# Mutating a minibinder against a Comamonadaceae protein-tyrosine phosphatase family protein

Target sequence: MLKSVEFMSLKAVKSVVPTNGVAVISIHDSSTARDLPTFSGFFDVLRVNMLDVCEEHVGLMPGAWSDEPTLEQHFQYCALSDNFVPSLSHAHAIRSFVDRLHAHTDRLDLLVHCSAGVSRSAGVACWAGQYLGVKLLDRANVGLGEANPRIIRLLNSLPRQ

Starting binder sequence: SKLSKEEATELSNEIARLMVLINLDVSEFKKILRRYKEEGYTKEEAFEEVEELVKENAGNSPDAKEFLRLFRILIDTGTLDRLVNIVLGV

Predicted starting complex, target first:
């Protein structure tokens, strides 16, 4: 059972002492992939290759991009061909991971990190806290104002189970 | 046997979804495809390198196995070059 969700930067998560009571969602892109720790010693880790982009960043209306981009659309929607834009497949993987952890008999805490700890991880953690009805922790006092809106839209679009 | 246009599109879309789900390293995947396209690697040599990359990124998960199964279908149906052109942007 998940008790809390916290979001943070890559630098902050590197300072967390691994423990079997904590699971991690590690959000990266091609610019940070080489700098990721192994996350050995945590209960479980979901690794997510997901670029910090949305329609609004490029002057488009919300929903202008496909929710499940093809390969061509992924590369077209961003100039960075080595990355994936946020998609329903990402959202399903994140929700499935969270659902498995919440169904677990042990009490667990969830950490979500990205590079800066302000957009992608904030979006995922914001959704997870609301979805589960658990405490959201923001120890750096970043706030939710810069949370990636496409990530939140995709996660909120998933049917309740 | 050859795939219809609709079947090839469905295969490519499922491969894109699986690339996300297995957290495939796109930069390394592109390097493998360039060796096949530009450096004379065979389809089987490309498959072997893709198999190692998938093992490194996702182990033997069900999604990893399904991705490799679909990648073999690309090879067997002669549609690998279409995917290669999409991924390499040619």
């Amino acid at each position: 059972m998940l008790k809390s969700v916290e979001f943070m930067s890559l630098k902050a998560v590197k300072s967390v002492v691994p423990t079997n009571g904590v699971a991690v969602i590690s959000i990266h892109d091609s610019s940070t992939a080489r700098d990721l720790p192994t996350f050995s010693g945590f209960f479980d880790v979901l690794r997510v290759n997901m670029l910090d982009v949305c329609e609004e960043h490029v002057g488009l209306m919300p929903g202008a991009w496909s929710d499940e981009p093809t390969l061509e659309q992924h590369f077209q929607y961003c100039a960075l061909s080595d990355n994936f834009v946020p998609s329903l497949s990402h959202a399903h993987a994140i929700r499935s991971f969270v659902d498995r952890l919440h169904a677990h008999t042990d009490r667990l805490d969830l950490l979500v990190h990205c590079s800066a700890g302000v957009s992608r991880s904030a979006g995922v953690a914001c959704w997870a806290g609301q979805y589960l009805g658990v405490k959201l922790l923001d120890r750096a006092n970043v706030g939710l104002g810069e949370a990636n809106p496409r990530i939140i839209r995709l996660l909120n679009s998933l049917p309740r189970q | 046997s050859k795939l219809s246009k609709e079947e090839a599109t469905e295969l490519s879309n499922e491969i894109a979804r699986l690339m996300v789900l297995i957290n495939l390293d796109v930069s390394e995947f592109k390097k493998i495809l360039r060796r096949y396209k530009e450096e004379g690697y065979t389809k089987e040599e490309a498959f072997e390198e893709v198999e190692e990359l998938v093992k490194e990124n996702a182990g033997n998960s069900p999604d990893a196995k399904e991705f490799l199964r679909l990648f073999r279908i690309l090879i067997d149906t002669g549609t690998l070059d279409r995917l290669v052109n999409i991924v390499l942007g040619v």

All structures and outcomes described here were computed, not measured.

## Ser27Ala

Binder Ser27, in helix 2, only grazed target Asp82. The Ser27Ala candidate was predicted to be affinity-enhancing and became the parent. Alanine rested against Asp82, while binder Lys30 traded its hydrogen bonds with target Ser81 for one to the target's Leu80 backbone. Binder Leu83 also reached target Leu71. Alanine favors helices and may have seated this one better.

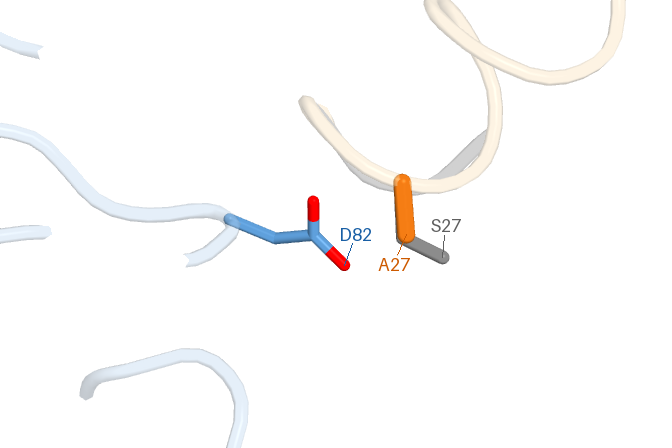
Ser27Ala beside target Asp82, with the old side chain gray, the new one orange and the target blue. Throughout, dashed lines are the polar contacts of just the one model drawn; the discussion ignores those that don't recur across predictions.

## Val20Thr and Val87Ile

Binder Val20, in helix 1, lay against target Phe84, Ser89 and His90, while Val87, in helix 5, met target Leu71 and Phe75. Predicted binding with both mutations was far weaker than the parent's. Thr20 gained a backbone-to-backbone hydrogen bond with target Asn49 but lost Ser89, and Ile87 lost Leu71. A hydroxyl may suit the site beside Phe84 poorly, though either mutation could have been responsible.

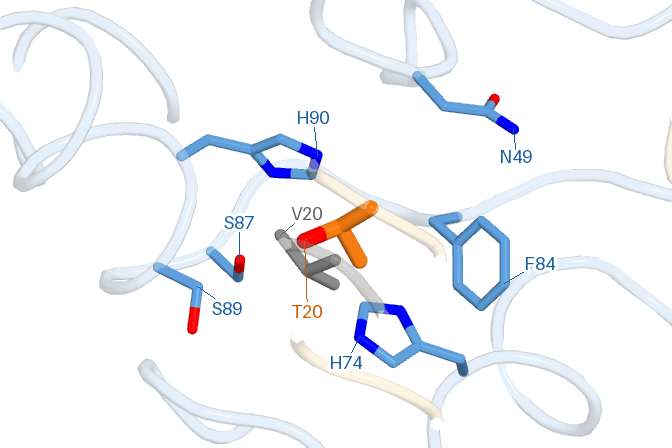
Val20Thr with target Asn49, Phe84, Ser89 and His90.

## Arg17Tyr

Binder Arg17, in helix 1, leaned on target Glu68. Here tyrosine lowered computed binding sharply. It left Glu68 for target Ser89, which binder Leu21 no longer touched. Removing a positive charge beside an acidic residue was a plausible cause.

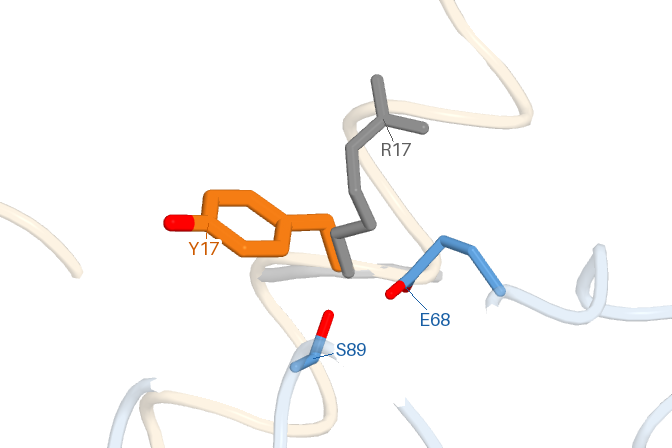
Arg17Tyr with target Glu68 and Ser89.

## Ser12Glu and Glu39Gly

Binder Ser12, in helix 1, brushed target Leu71, and the loop residue Glu39 had no lasting target contact. With both mutations, recognition was expected to improve, and this candidate became the parent. Glu12 still only brushed Leu71 and Gly39 stayed clear of the target, so contacts did not explain the gain.

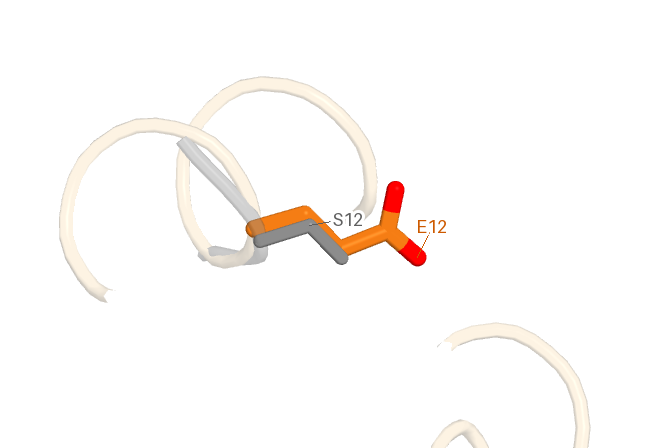
Ser12Glu, with no target residue close enough to draw.

## Val20Met

Binder Val20 sat against target Phe84, Ser89 and His90. The Val20Met mutation compromised predicted affinity. Methionine lost Ser89, as did binder Leu21, and Arg17 left target Glu68. Binder Asn23 exchanged target Val48 for His28. The longer side chain probably fitted less well than valine and shifted its neighbors.

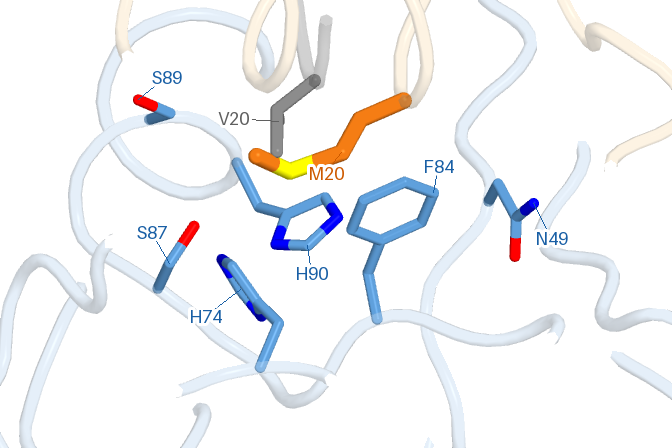
Val20Met with target Phe84, Ser89 and His90.

## Glu12Trp and Val26Thr

Binder Glu12 skimmed target Leu71, whereas Val26, in helix 2, nestled against target Phe75, Asp82 and Phe84. The doubly mutated binder was predicted to bind much worse. It could not be placed reliably on the target, so its contacts were unknown. A hydroxyl beside aromatic rings, or tryptophan's bulk, might have been the obstacle.

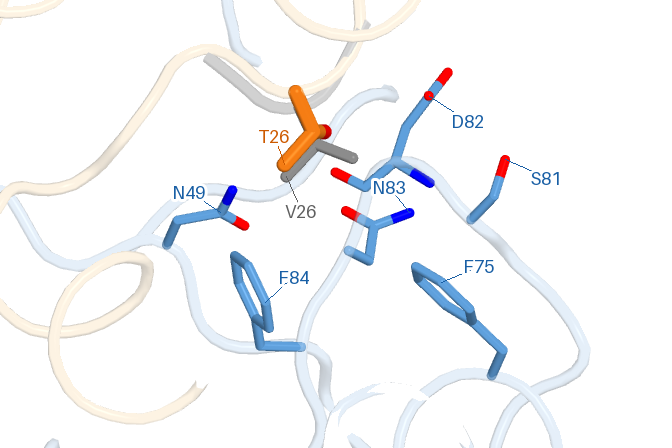
Val26Thr with target Phe75, Asp82 and Phe84.

## Asn23Tyr and Val87Trp

The binder's loop residue Asn23 touched target Val48 and hydrogen-bonded to the Asn49 backbone, while binder Val87 met target Leu71 and Phe75. This candidate was modelled as strongly affinity-lowering. Tyr23 touched target Arg47 instead and lost the hydrogen bond, Trp87 lost Phe75, and binder Arg17, Lys30 and Leu83 also lost contacts. The large rings may have displaced the binder.

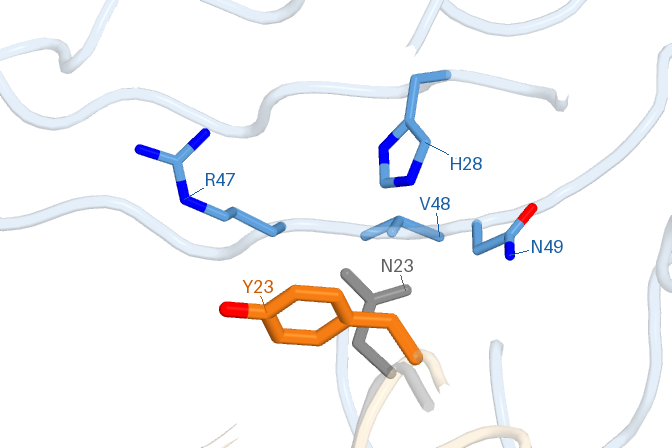
Asn23Tyr with target Arg47, Val48 and Asn49.

## Asn23Asp and Val87Trp

Aspartate replaced binder Asn23, the partner of target Val48 and Asn49, and tryptophan again replaced Val87 beside target Leu71 and Phe75. Computed binding was weaker than the parent's. Asp23 kept the Asn49 backbone bond, added one to target His28 and touched Arg47. Trp87 again lost Phe75, and binder Leu83 and Ile86 left Leu71. Because the loss was smaller than with Tyr23, a short hydrogen-bonding side chain seemed to suit this position better than a ring.

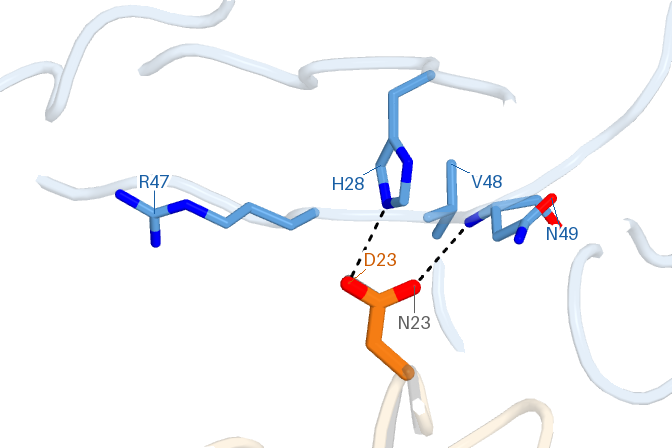
Asn23Asp with target His28, Arg47 and Asn49.

## Met19Tyr and Leu21Ser

In helix 1, binder Met19 bridged target Leu71 and Phe84, and Leu21 touched target Ser89. Here the mutations lowered predicted binding steeply, and no trustworthy bound arrangement emerged. Replacing flexible methionine with a rigid ring, or leucine with a small polar group, could each have spoiled the packing.

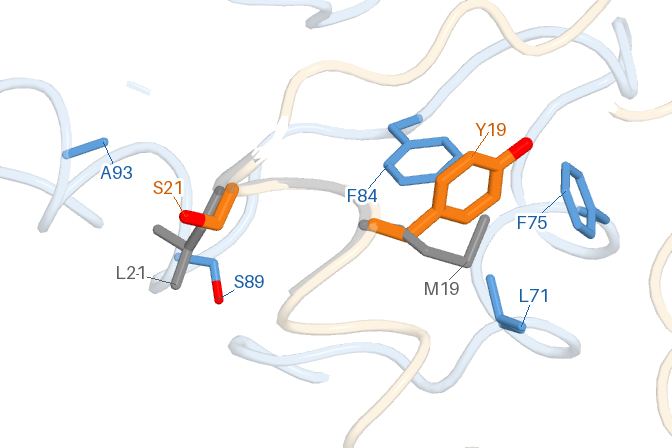
Met19Tyr and Leu21Ser with target Leu71, Phe84 and Ser89.

## Arg17Leu

Binder Arg17, next to target Glu68, was changed to leucine. Recognition was expected to deteriorate greatly. Leucine still touched Glu68, so contact alone was apparently insufficient. Together with the tyrosine result, this suggested that arginine's charge mattered, although no salt bridge was seen.

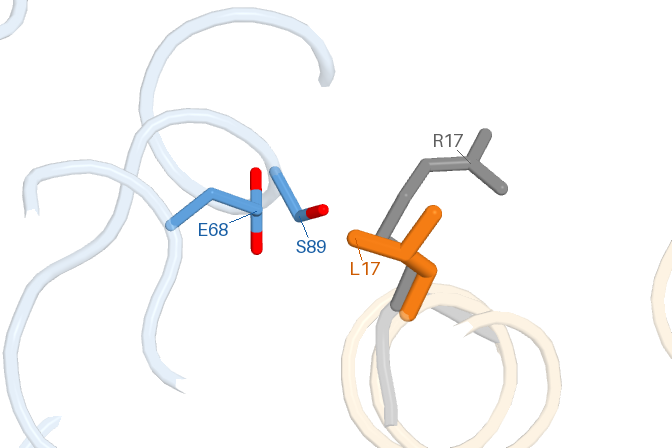
Arg17Leu with target Glu68 and Ser89.

## Leu80Phe and Leu83Ala

In helix 5, binder Leu80 had no consistent target contact, while Leu83 pressed against target Leu71. The mutations boosted predicted affinity, and this candidate became the parent. Phe80 remained off the interface and Ala83 only grazed Leu71. The contacts offered no clear explanation, though the smaller residue may have eased crowding.

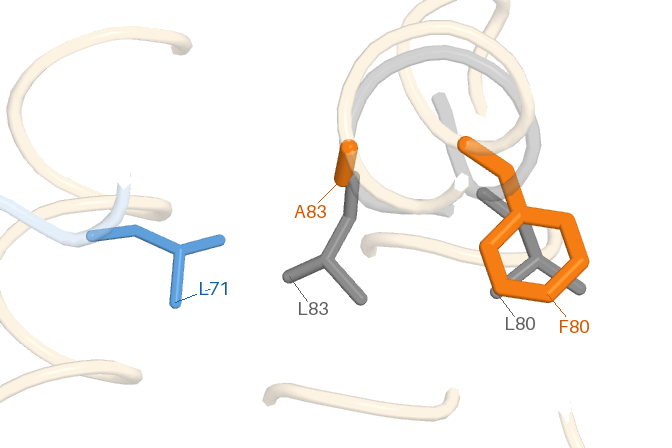
Leu83Ala and Leu80Phe with target Leu71.

## Pro62Ala and Phe80Leu

Neither binder Pro62, in helix 4, nor Phe80 held a target contact. The mutated binder was predicted to bind about as well as the parent, which was retained. Both new residues also stayed off the interface. Restoring leucine at no apparent cost hinted that Leu83Ala had driven the previous gain, although Pro62Ala clouded the comparison.

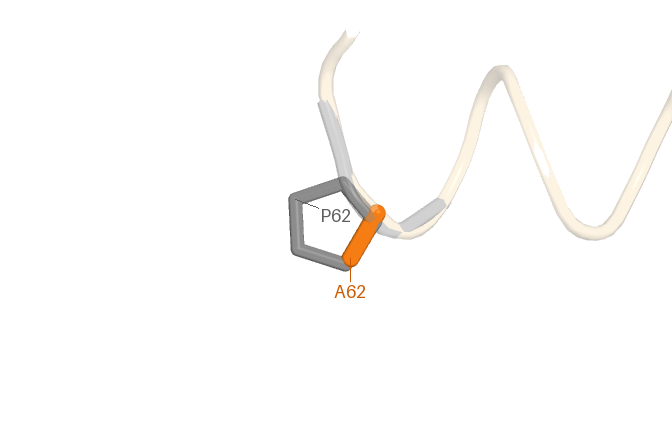
Pro62Ala, with no target residue within drawing range.

## Val20Ile and Asn23Ser

Binder Val20 contacted target Phe84, Ser89 and His90, and Asn23 engaged target Val48 and Asn49. This candidate was computed to be markedly affinity-lowering. Ile20 kept valine's partners and added target His74, but Ser23 bonded to the target's Arg47 backbone instead of Asn49. Binder Arg17 and Leu21 lost their contacts. Extra bulk at 20 or the relocated bond may have shifted helix 1.

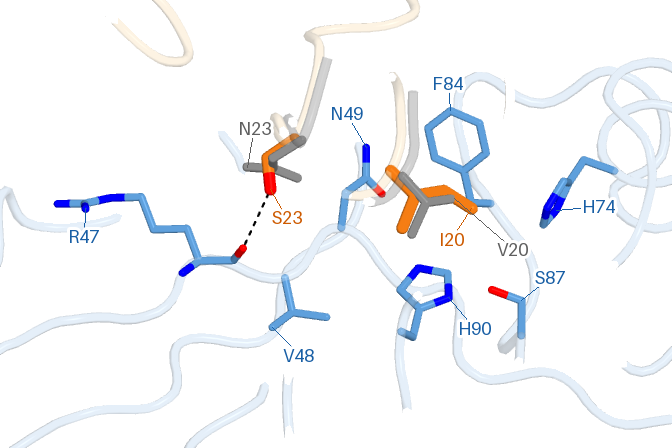
Val20Ile and Asn23Ser with target Arg47, Asn49, His74 and Phe84.

## Met19Trp and Arg82Tyr

Binder Met19 spanned target Leu71 and Phe84, while Arg82, in helix 5, lightly touched target Glu72. Modelled binding fell far below the parent's. Both new residues kept those partners, but binder Asn23 lost target Val48, Lys30 lost its bond to the target's Leu80 backbone, and Val87 lost Leu71. Tryptophan may have wedged the surfaces apart, though losing arginine's charge could also have contributed.

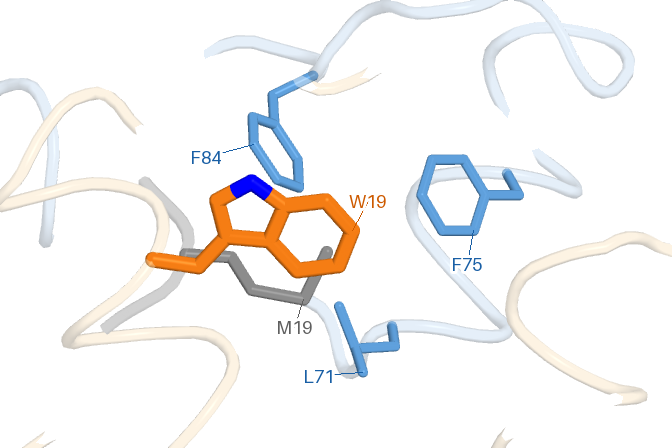
Met19Trp with target Leu71, Phe75 and Phe84.

## Ser61Thr

The binder's loop residue Ser61 had no persistent target contact. Here threonine kept predicted binding roughly steady, and the parent was retained. It made no lasting contact either, consistent with a conservative change outside the interface.

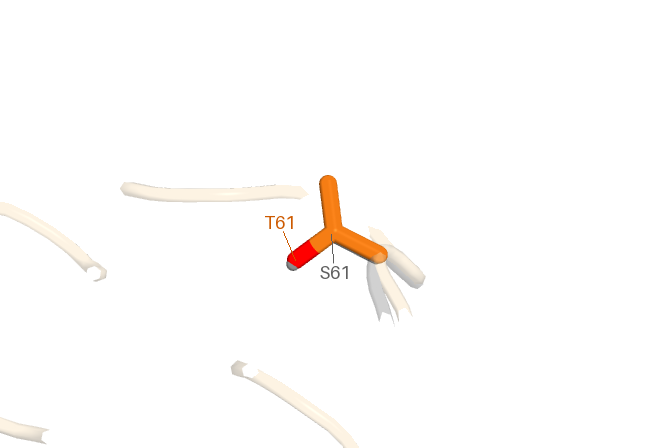
Ser61Thr, with no target residue near enough to show.

## Ala16Leu and Leu21Ile

In helix 1, binder Ala16 sat against target Leu71 and Leu21 against target Ser89. With these mutations, recognition was expected to deteriorate. Leu16 additionally reached target His74 and Phe84, and binder Glu12 and Asn13 engaged Leu71. However, Ile21 lost Ser89, binder Met19 lost Leu71, and Val26 lost target Phe75. The new contacts apparently came at the expense of established ones.

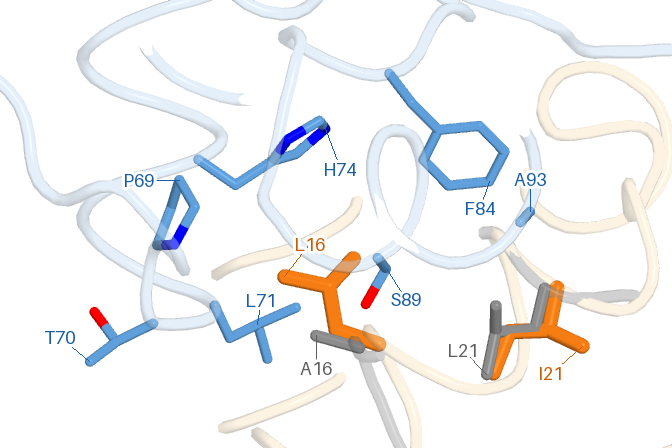
Ala16Leu and Leu21Ile with target Leu71, His74, Phe84 and Ser89.

## Tyr41Gly

Binder Tyr41 lay in a loop with no stable target contact. The Tyr41Gly mutation essentially spared predicted affinity, and the parent was retained. Glycine likewise stayed clear of the target, which probably explained the tolerance.

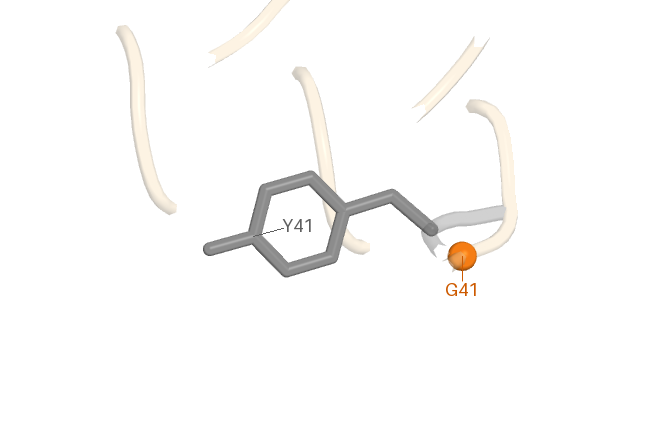
Tyr41Gly, with no target residue close enough to appear.

## Asn23Glu and Val26Ala

Binder Asn23 met target Val48 and the Asn49 backbone, while Val26 met target Phe75, Asp82 and Phe84. The mutated binder was predicted to bind far worse. Glu23 touched Arg47, Val48 and Asn49 and hydrogen-bonded to the backbone of the latter two, but Ala26 no longer reached Phe75. The added polar bonds may not have offset lost hydrophobic packing or the cost of burying a charge.

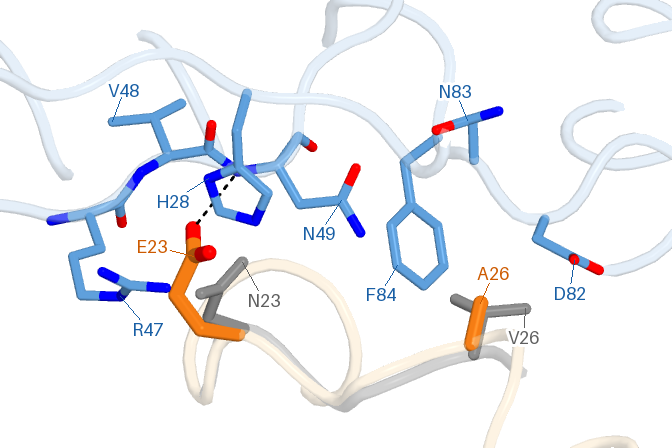
Asn23Glu and Val26Ala with target Arg47, Val48, Asn49, Asp82 and Phe84.

## The overall best design

The best design carried Ser12Glu, Ser27Ala, Glu39Gly, Leu80Phe and Leu83Ala. Its interface was modelled with confidence, and it was predicted to bind far better than the starting binder.

Final binder sequence: SKLSKEEATELENEIARLMVLINLDVAEFKKILRRYKEGGYTKEEAFEEVEELVKENAGNSPDAKEFLRLFRILIDTGTFDRAVNIVLGV

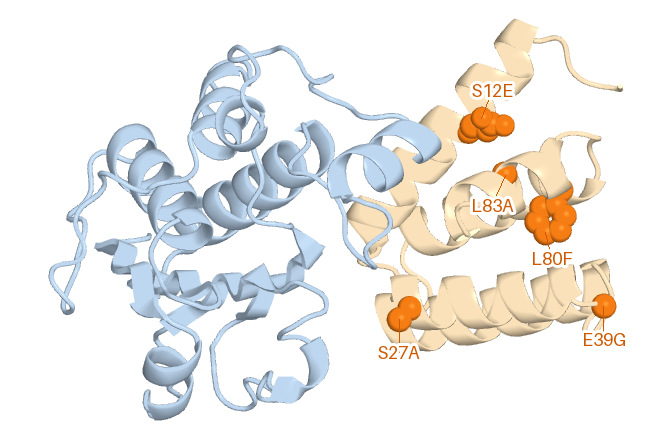
The final complex, with the target pale blue, the binder pale orange and the mutated side chains as orange spheres.

## What the target wants from a binder

The predictions favored modestly sized nonpolar side chains against the target's hydrophobic Leu71, Phe75 and Phe84. Binder Ala16, Met19, Val20, Val26, Ile86 and Val87 covered this surface, with Leu21 nearby on target Ser89. Alanine was favored at binder position 27 and, less certainly, at 83.

Among the polar positions, the predictions favored binder Arg17 beside target Glu68, and Asn23 bonded to the target's Asn49 backbone. Binder Lys30, which was never mutated, formed a salt bridge with target Asp82 and bonded to the target's Leu80 and Ser81 backbone.

The predictions argued against uncharged replacements for Arg17 and against methionine at 20. Larger side chains at 16, 19 and 87, threonine or isoleucine at 20, and replacements at 21, 23 and 26 also fared poorly, though always alongside another mutation. Extra contacts did not ensure better predicted binding, and the candidates that improved it left the central side chains in place.